A nanobody against a cyanobacterial nucleotidyl transferase domain

A methionine on a target helix sits at the centre of this binding site, ringed by nanobody side chains. The target is a polymerase nucleotidyl transferase domain-containing protein from Cyanobacteriota. All structures and binding outcomes here are predicted, not measured.

Target sequence: MNEQILNRLDISPLKLTNFCQENYILELSVFGSVLRDDFTKISDIDILVIFDPQIKLSLMDLVGIQYKLEEKIGRKVDLIEKRSIENSHNWIRRKNILETAQIIYQESFFMR

Starting nanobody: QVQLVESGGGLVQAGGSLRLSCAASGRTSGIKEMGWFRQAPGKERDIVAAIFWDDGKTYYADSVKGRFTISRDNAKNTVYLQMNSLKPEDTAVYYCNANRRSGSTGRGEDSWGQGTQVTVSS

Predicted complex (target, then binder):
Amino acid sequence: MNEQILNRLDISPLKLTNFCQENYILELSVFGSVLRDDFTKISDIDILVIFDPQIKLSLMDLVGIQYKLEEKIGRKVDLIEKRSIENSHNWIRRKNILETAQIIYQESFFMR
Amino acid sequence: QVQLVESGGGLVQAGGSLRLSCAASGRTSGIKEMGWFRQAPGKERDIVAAIFWDDGKTYYADSVKGRFTISRDNAKNTVYLQMNSLKPEDTAVYYCNANRRSGSTGRGEDSWGQGTQVTVSS
């Protein structure tokens, strides 16, 4: 399951783990076309993240994290905080994203 | 600890150009990125463009790609935003941002300018 997704992202599990740990990410999920058969070489990567709530990230920090991930993957990334989607008034979009997203990184203590 | 002074805003007709400047002073040695955000009335503050200190690469929001150019003058700790082909939807308060490495956690600390108004009339 995650092997196919990681192959589409052109990133190893170790590189993904190191990136998430370095950038205060507790959970990283993908959604959108990367999970579907219509995914192409020019498709953007839609990513849902949960950051460590004890770390206060600034607006520019978030831009920098997105940029660094794009550099590692070699594709444009749309990085979205999961809470932003949970608070969305567009219930169709909220339901579709949250029900279809696939977790590809999760900090072990966060699962507990 | 980083002070940011913006200049260059104003009123311009659609299709026109403006150049914004932002001079950084104070504790500037730890700056790892600088950029511009903008906020229209009733909207959230959104990224416009950023330039990263470590590799000199630039980032642009899709809405401004091809029209805006961010650049820096390292000798003066100054960044510029050249805004060409301006549209009424570019109307906003433009804020300079500097992100400085802070503490041992690796997180950044944002400093903001006071903002400069850009108004694009049709």
């Amino acid at each position: 399951m995650n092997e196919q997704i990681l192959n589409r992202l052109d990133i190893s599990p170790l590189k993904l783990t190191n990136f998430c740990q370095e950038n205060y990410i507790l959970e990283l999920s993908v959604f959108g076309s990367v999970l579907r058969d219509d995914f192409t070489k020019i498709s953007d990567i839609d990513i849902l993240v949960i950051f460590d709530p004890q770390i206060k990230l600034s607006l520019m920090d978030l831009v920098g994290i997105q940029y660094k991930l794009e550099e590692k993957i070699g594709r444009k990334v749309d990085l979205i905080e999961k809470r932003s989607i949970e608070n969305s008034h567009n219930w169709i979009r909220r339901k579709n994203i949250l029900e279809t997203a696939q977790i590809i990184y999760q900090e072990s203590f966060f699962m507990r | 600890q980083v002070q940011l002074v913006e200049s260059g805003g104003g009123l311009v007709q659609a299709g026109g150009s403006l150049r914004l400047s932002c001079a950084a002073s104070g504790r500037t040695s730890g700056i790892k990125e600088m950029g511009w955000f903008r906020q229209a009335p009733g909207k959230e503050r959104d990224i416009v463009a950023a330039i990263f200190w470590d590799d000199g690469k630039t980032y642009y929001a899709d809405s401004v790609k091809g029209r805006f150019t961010i650049s820096r003058d390292n000798a003066k700790n100054t960044v510029y935003l050249q805004m060409n082909s301006l549209k009424p939807e570019d109307t906003a308060v433009y804020y300079c941002n500097a992100n400085r490495r802070s503490g041992s956690t690796g997180r950044g600390e944002d400093s903001w300018g006071q903002g400069t108004q850009v108004t694009v009339s049709s």

Numbering runs sequentially along each chain, without an antibody scheme. The methionine is target M60, flanked by S58, L59 and D61. The starting nanobody is the first working design, and each new design is made from, and compared with, the working design of the moment.

What does N99M do in the binder's CDR3?

It makes a much poorer predicted binder. N99 hydrogen bonds to target S58 and D61 while resting against M60. Methionine cannot supply those bonds, which may explain why the design has no reliable pose.

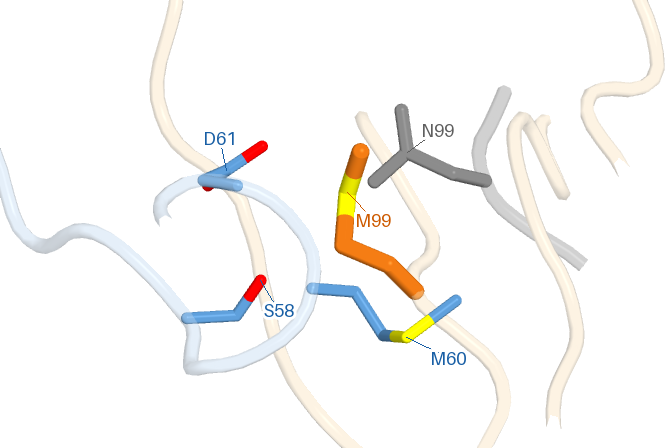
N99M beside target S58, M60 and D61, with the old side chain gray, the new one orange and the target's residues blue. Dashes in these pictures mark polar contacts in a single prediction; the description keeps to bonds found in a majority of the models.

How do F52Y, Y59A, N97Y and N99H fare together?

Predicted binding is greatly reduced, and the placement is uncertain. The swaps alter both CDR2, which covers target V63, G64 and Y67, and the CDR3 asparagines against M60, so none can be blamed alone.

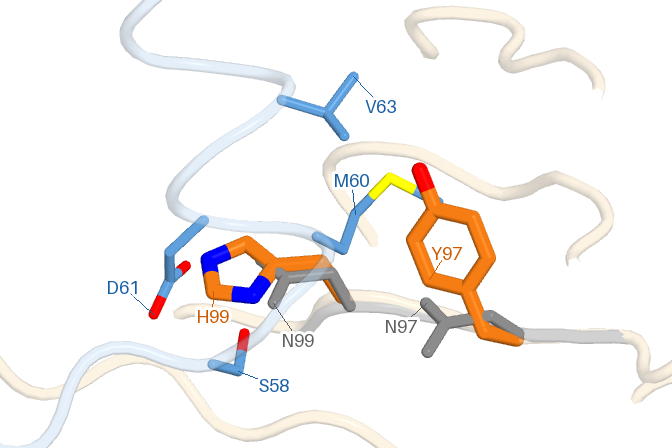
N99H and N97Y laid onto the earlier pose, near target S58, M60, D61 and V63.

What about G108T in CDR3?

This design is predicted to bind far more weakly. The backbone of G108 hydrogen bonds to target D61, and with threonine no dependable pose emerges. The loop may need glycine's small size or flexibility here.

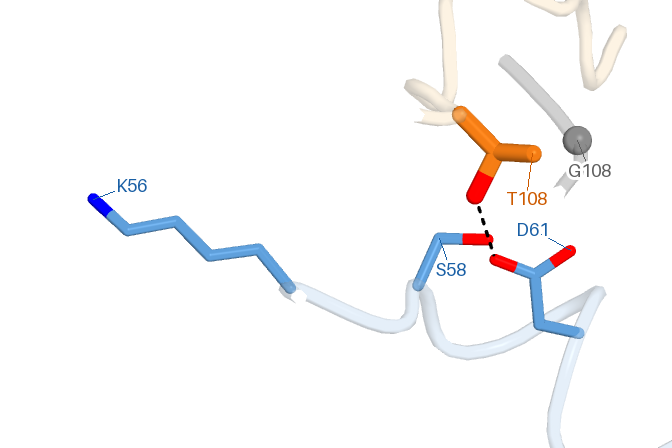
G108T near target K56, S58 and D61.

What comes of combining K32H, N99I, R107H and G108R?

The result is a much poorer predicted binder, with no clear pose. Binder K32, N99 and G108 all engage target D61, and the R107 backbone bonds to Y24. Disturbing the network around D61 is a plausible cause.

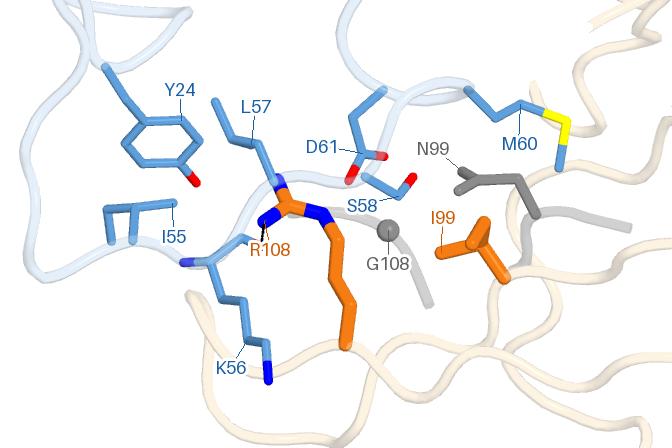
N99I and G108R beside target Y24, I55 to S58, M60 and D61.

And E33L, R107F, G108L and D110S?

Predicted binding is sharply reduced, leaving no trustworthy pose. E33L removes a negative charge near target D61, but the design also replaces G108 and shortens D110, which hydrogen bonds to target S58 and the backbone of L59 and M60. Those changes may outweigh any relief.

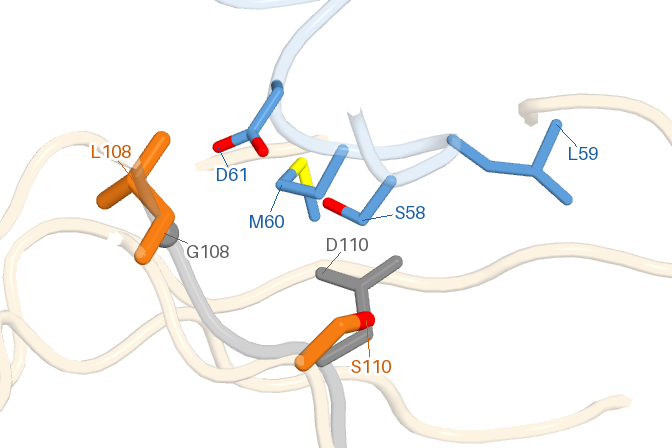
D110S and G108L laid onto the earlier pose, beside target S58 to D61.

What happens with G106P in CDR3?

Predicted binding is improved, and the swap enters the working design. Glycine offers a backbone hydrogen bond to target Y24, whereas proline nestles against N23, Y24 and I65. Binder R107 also gains packing with target Y24 and I55, and binder Y59 with Y67. The ring probably adds nonpolar contact while steadying the loop.

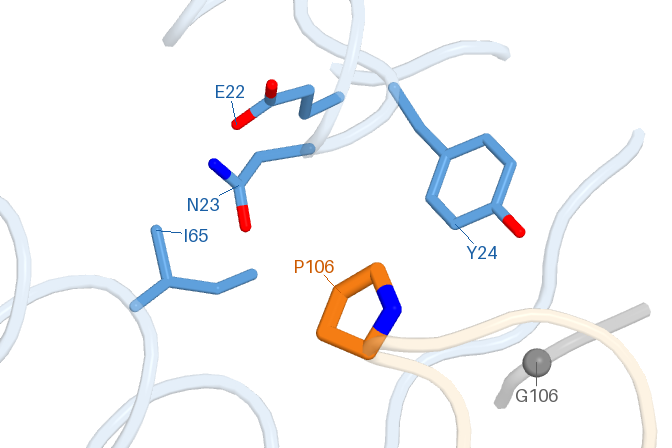
G106P near target N23, Y24 and I65, with the old binder laid onto the new pose.

How does the design with F52Y, Y59M, G108R and D110H compare?

It is a far poorer predicted binder and cannot be placed reliably. Among the replaced residues, Y59 hydrogen bonds to target Q66, G108 to D61, and D110 to the stretch from S58 to M60. Their separate contributions are unresolved.

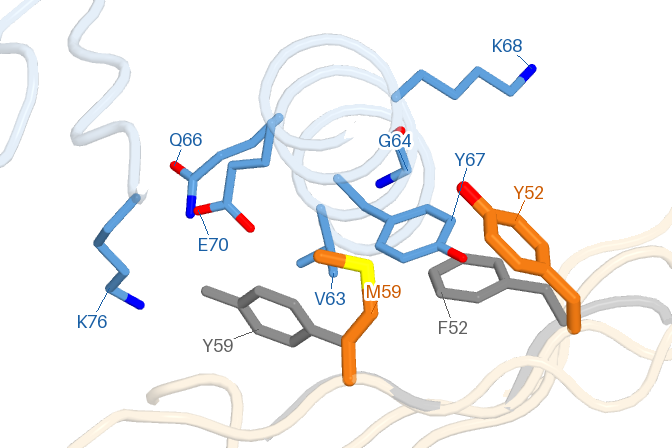
Y59M and F52Y laid onto the earlier pose, near target V63, G64, Q66 and Y67.

What is the effect of K57G in CDR2?

The design is predicted to bind more tightly, so G57 joins P106 in the working design. Lysine lies against target Y67 and forms a salt bridge with E71, while glycine only grazes Y67. These lost contacts do not explain the gain.

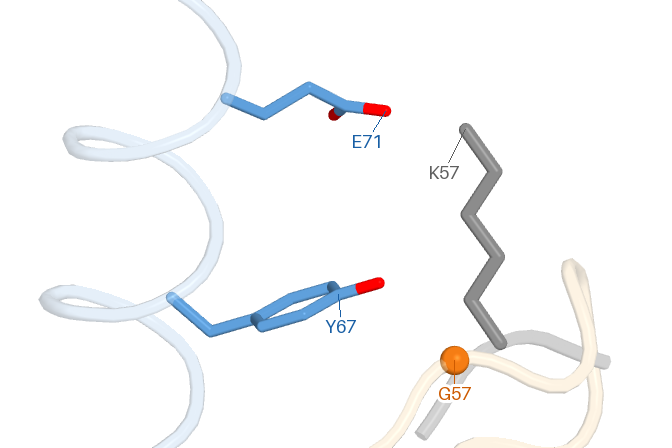
K57G beside target Y67 and E71.

What does F52R do in the same loop?

Predicted binding is greatly reduced, with no settled pose. F52 lies over target G64 and Y67, an uncharged patch of helix that probably suits an aromatic ring better than a flexible, charged arginine.

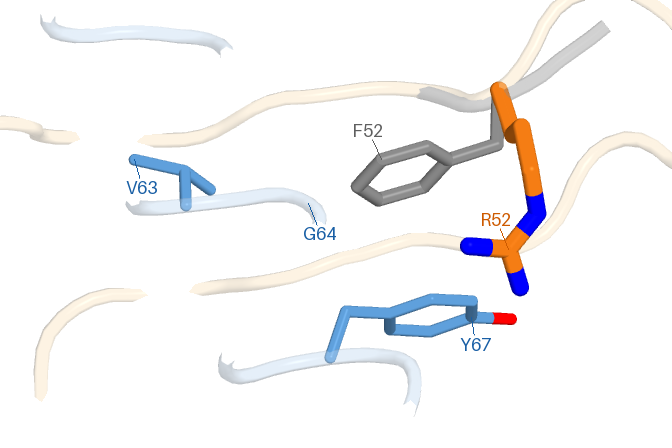
F52R laid onto the earlier pose, near target V63, G64 and Y67.

How does K32R fare in CDR1?

It gives a poorer predicted binder and is not kept. K32 has no steady target contact in the current working design, and arginine makes a salt bridge with D61. However, binder N99 loses its hydrogen bond to target S58, and D110 loses its packing with S58 and its bond to the L59 backbone. These losses may cost more than the bridge provides.

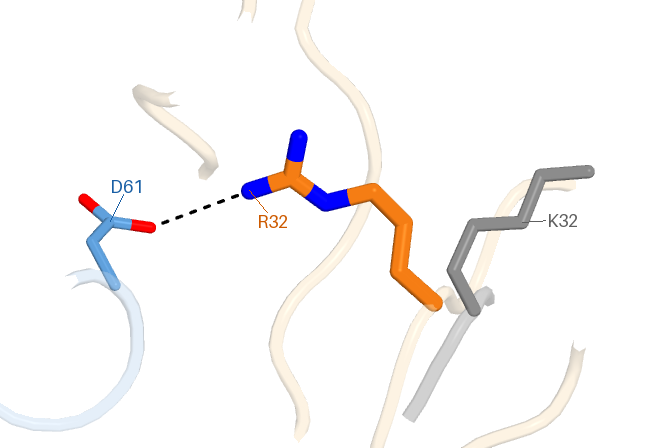
K32R beside target D61.

What if K32R comes with E33Q, Y59S and R107V?

Predicted binding is improved, and all four swaps enter the working design. R32 forms a salt bridge with target D61, while Q33 stays against M60 and adds a hydrogen bond to its backbone. The smaller S59 gives up target V63 and Q66 and only brushes Y67, and V107 lightly touches Y24 and its surroundings. Removing the charge at binder position 33 may help the neighbouring bridge, but no swap can take individual credit.

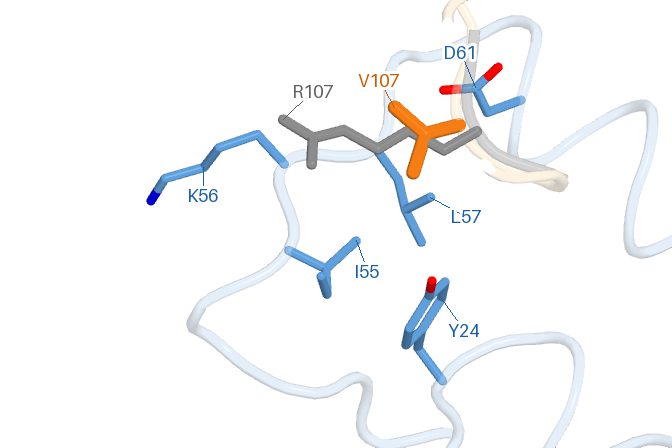
R107V among target Y24, I55, K56, L57 and D61.

What does R100V do in CDR3?

Predicted binding is essentially unchanged, and R100 stays. Neither side chain makes a lasting contact with the target, which likely explains the tolerance.

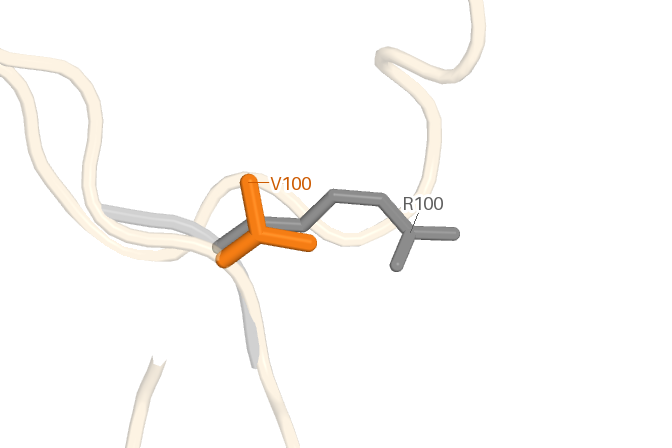
R100V, with no target residue close enough to draw.

What follows from D55G, T105R, V107F and G108L?

The design is predicted to bind much more weakly, and its pose is uncertain. D55G removes a side chain that hydrogen bonds to target Y67, while the other swaps add bulk to the loop facing Y24 and D61. Either change could contribute.

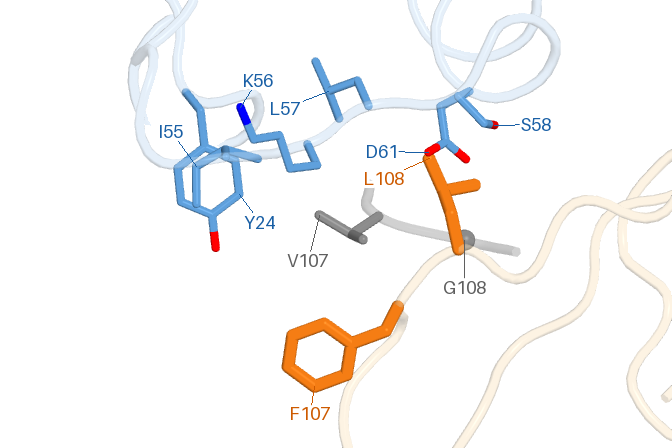
V107F and G108L laid onto the earlier pose, near target Y24, I55 to S58 and D61.

How about R32G, F52Y, N97I and G108R?

This is a much poorer predicted binder. G32 loses the salt bridge to target D61, although R108 forms its own and bonds backbone to backbone with K56. Y52 lies against target G64 and Y67, and I97 against M60, but binder F37 and A50 lose contact with M60. A looser fit around that methionine may be responsible.

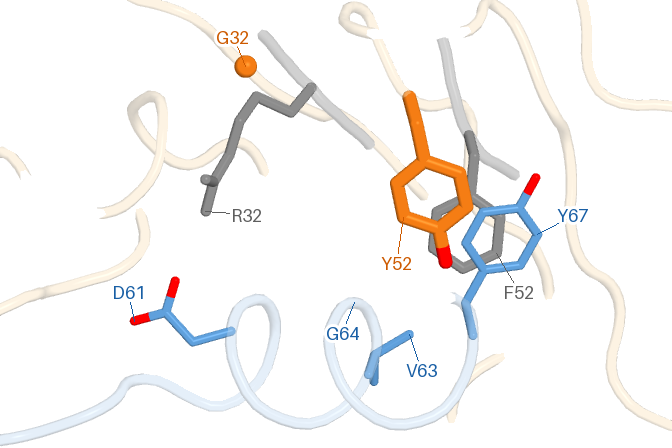
F52Y and R32G with target D61, V63, G64 and Y67.

What happens with T105G in CDR3?

Predicted binding stays about the same, and T105 is retained. Threonine only skims target E22 and Y24, and glycine makes no steady contact, so there seems little to lose.

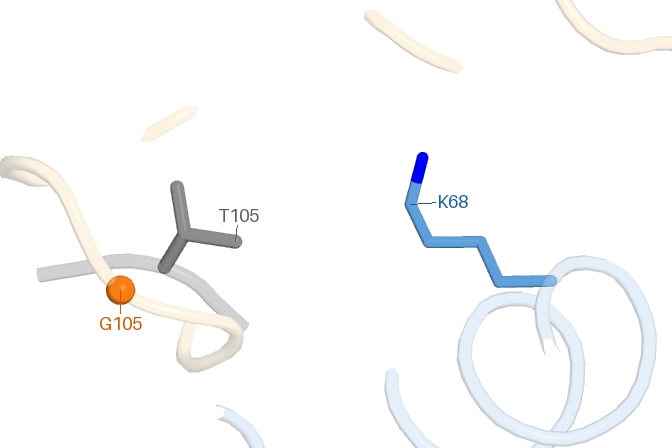
T105G with target K68.

And R101P, also in CDR3?

Predicted binding is again about level, so the working design keeps R101. Neither residue holds on to the target, and the loop appears to accommodate proline here.

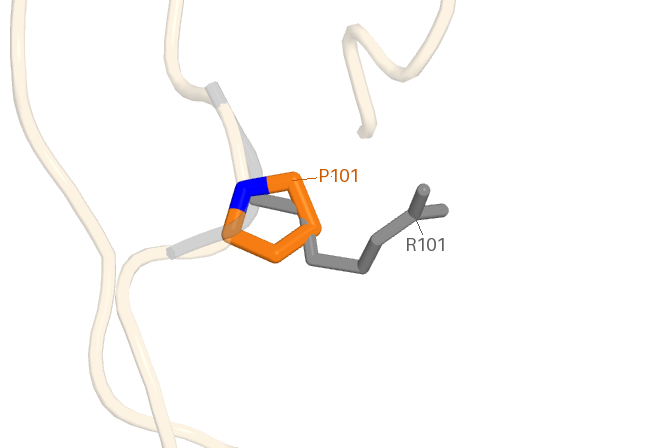
R101P, with no target residue near enough to show.

What is the effect of R32Y in CDR1?

Predicted binding is greatly reduced. The salt bridge with target D61 gives way to a glancing contact with K68. Binder A50 and D110 also stop packing against M60, and D110 loses its bond to the L59 backbone, suggesting that the disturbance reaches the centre of the site.

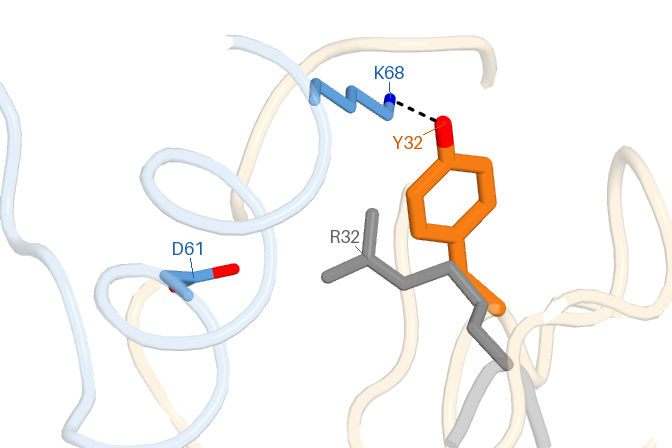
R32Y with target D61 and K68.

How do A50S, F52Y, S104R and D110N fare together?

They make a poorer predicted binder that sits in a different pose. R104 forms a salt bridge with target D78, but S50 scarcely reaches M60 and Y52 has no steady contact. N110 rests on target V63 instead of bonding to S58, L59 and M60. Losing that anchor may permit the shift, though it is not tested alone.

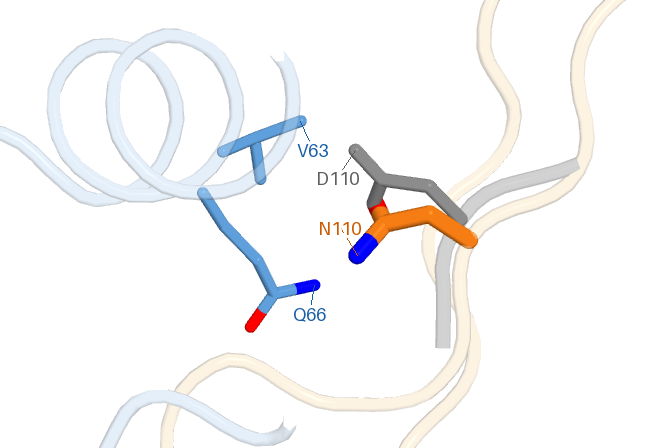
D110N near target V63 and Q66, with the old binder laid onto the new pose.

Which design comes out best overall?

It carries K32R, E33Q, K57G, Y59S, G106P and R107V. It is predicted to bind far more tightly than the starting nanobody, and its interface is modelled with confidence.

Final nanobody: QVQLVESGGGLVQAGGSLRLSCAASGRTSGIRQMGWFRQAPGKERDIVAAIFWDDGGTSYADSVKGRFTISRDNAKNTVYLQMNSLKPEDTAVYYCNANRRSGSTPVGEDSWGQGTQVTVSS

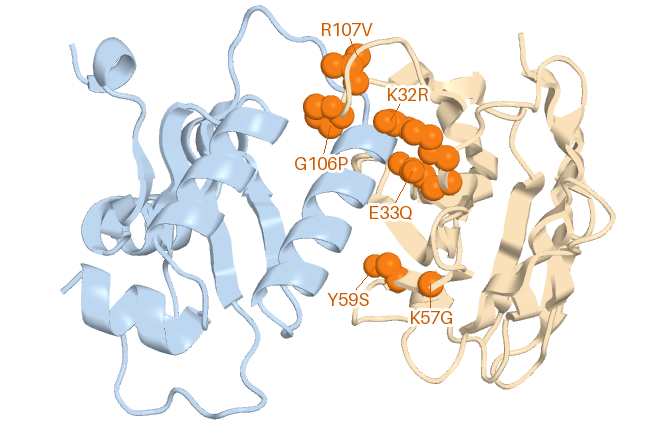
The final complex, with the target pale blue, the binder pale orange and side chains that differ from the start as orange spheres.

What does this target want from a binder?

The predictions favor a close enclosure of target M60 by binder Q33, F37, A50, N97, N99 and D110, with hydrophobic F37 and W112 against L59 and I47 against V63. They also favor short polar side chains at N99 and D110, and glycine at 108, for hydrogen bonds along target S58 to D61. Every design altering one of these three is a poorer predicted binder, although D110 is never changed alone.

Around that core, the predictions favor proline at binder position 106 against target Y24 and phenylalanine at 52 against Y67. Arginine at 32 suits target D61 in the company of Q33, S59 and V107, but is unfavorable without them. Glycine is preferred to lysine at 57, and the single swaps at 100, 101 and 105 matter little. The changes to avoid are bulk at 108, arginine at 52, tyrosine at 32, and new salt bridges that come at the expense of the contacts around target M60.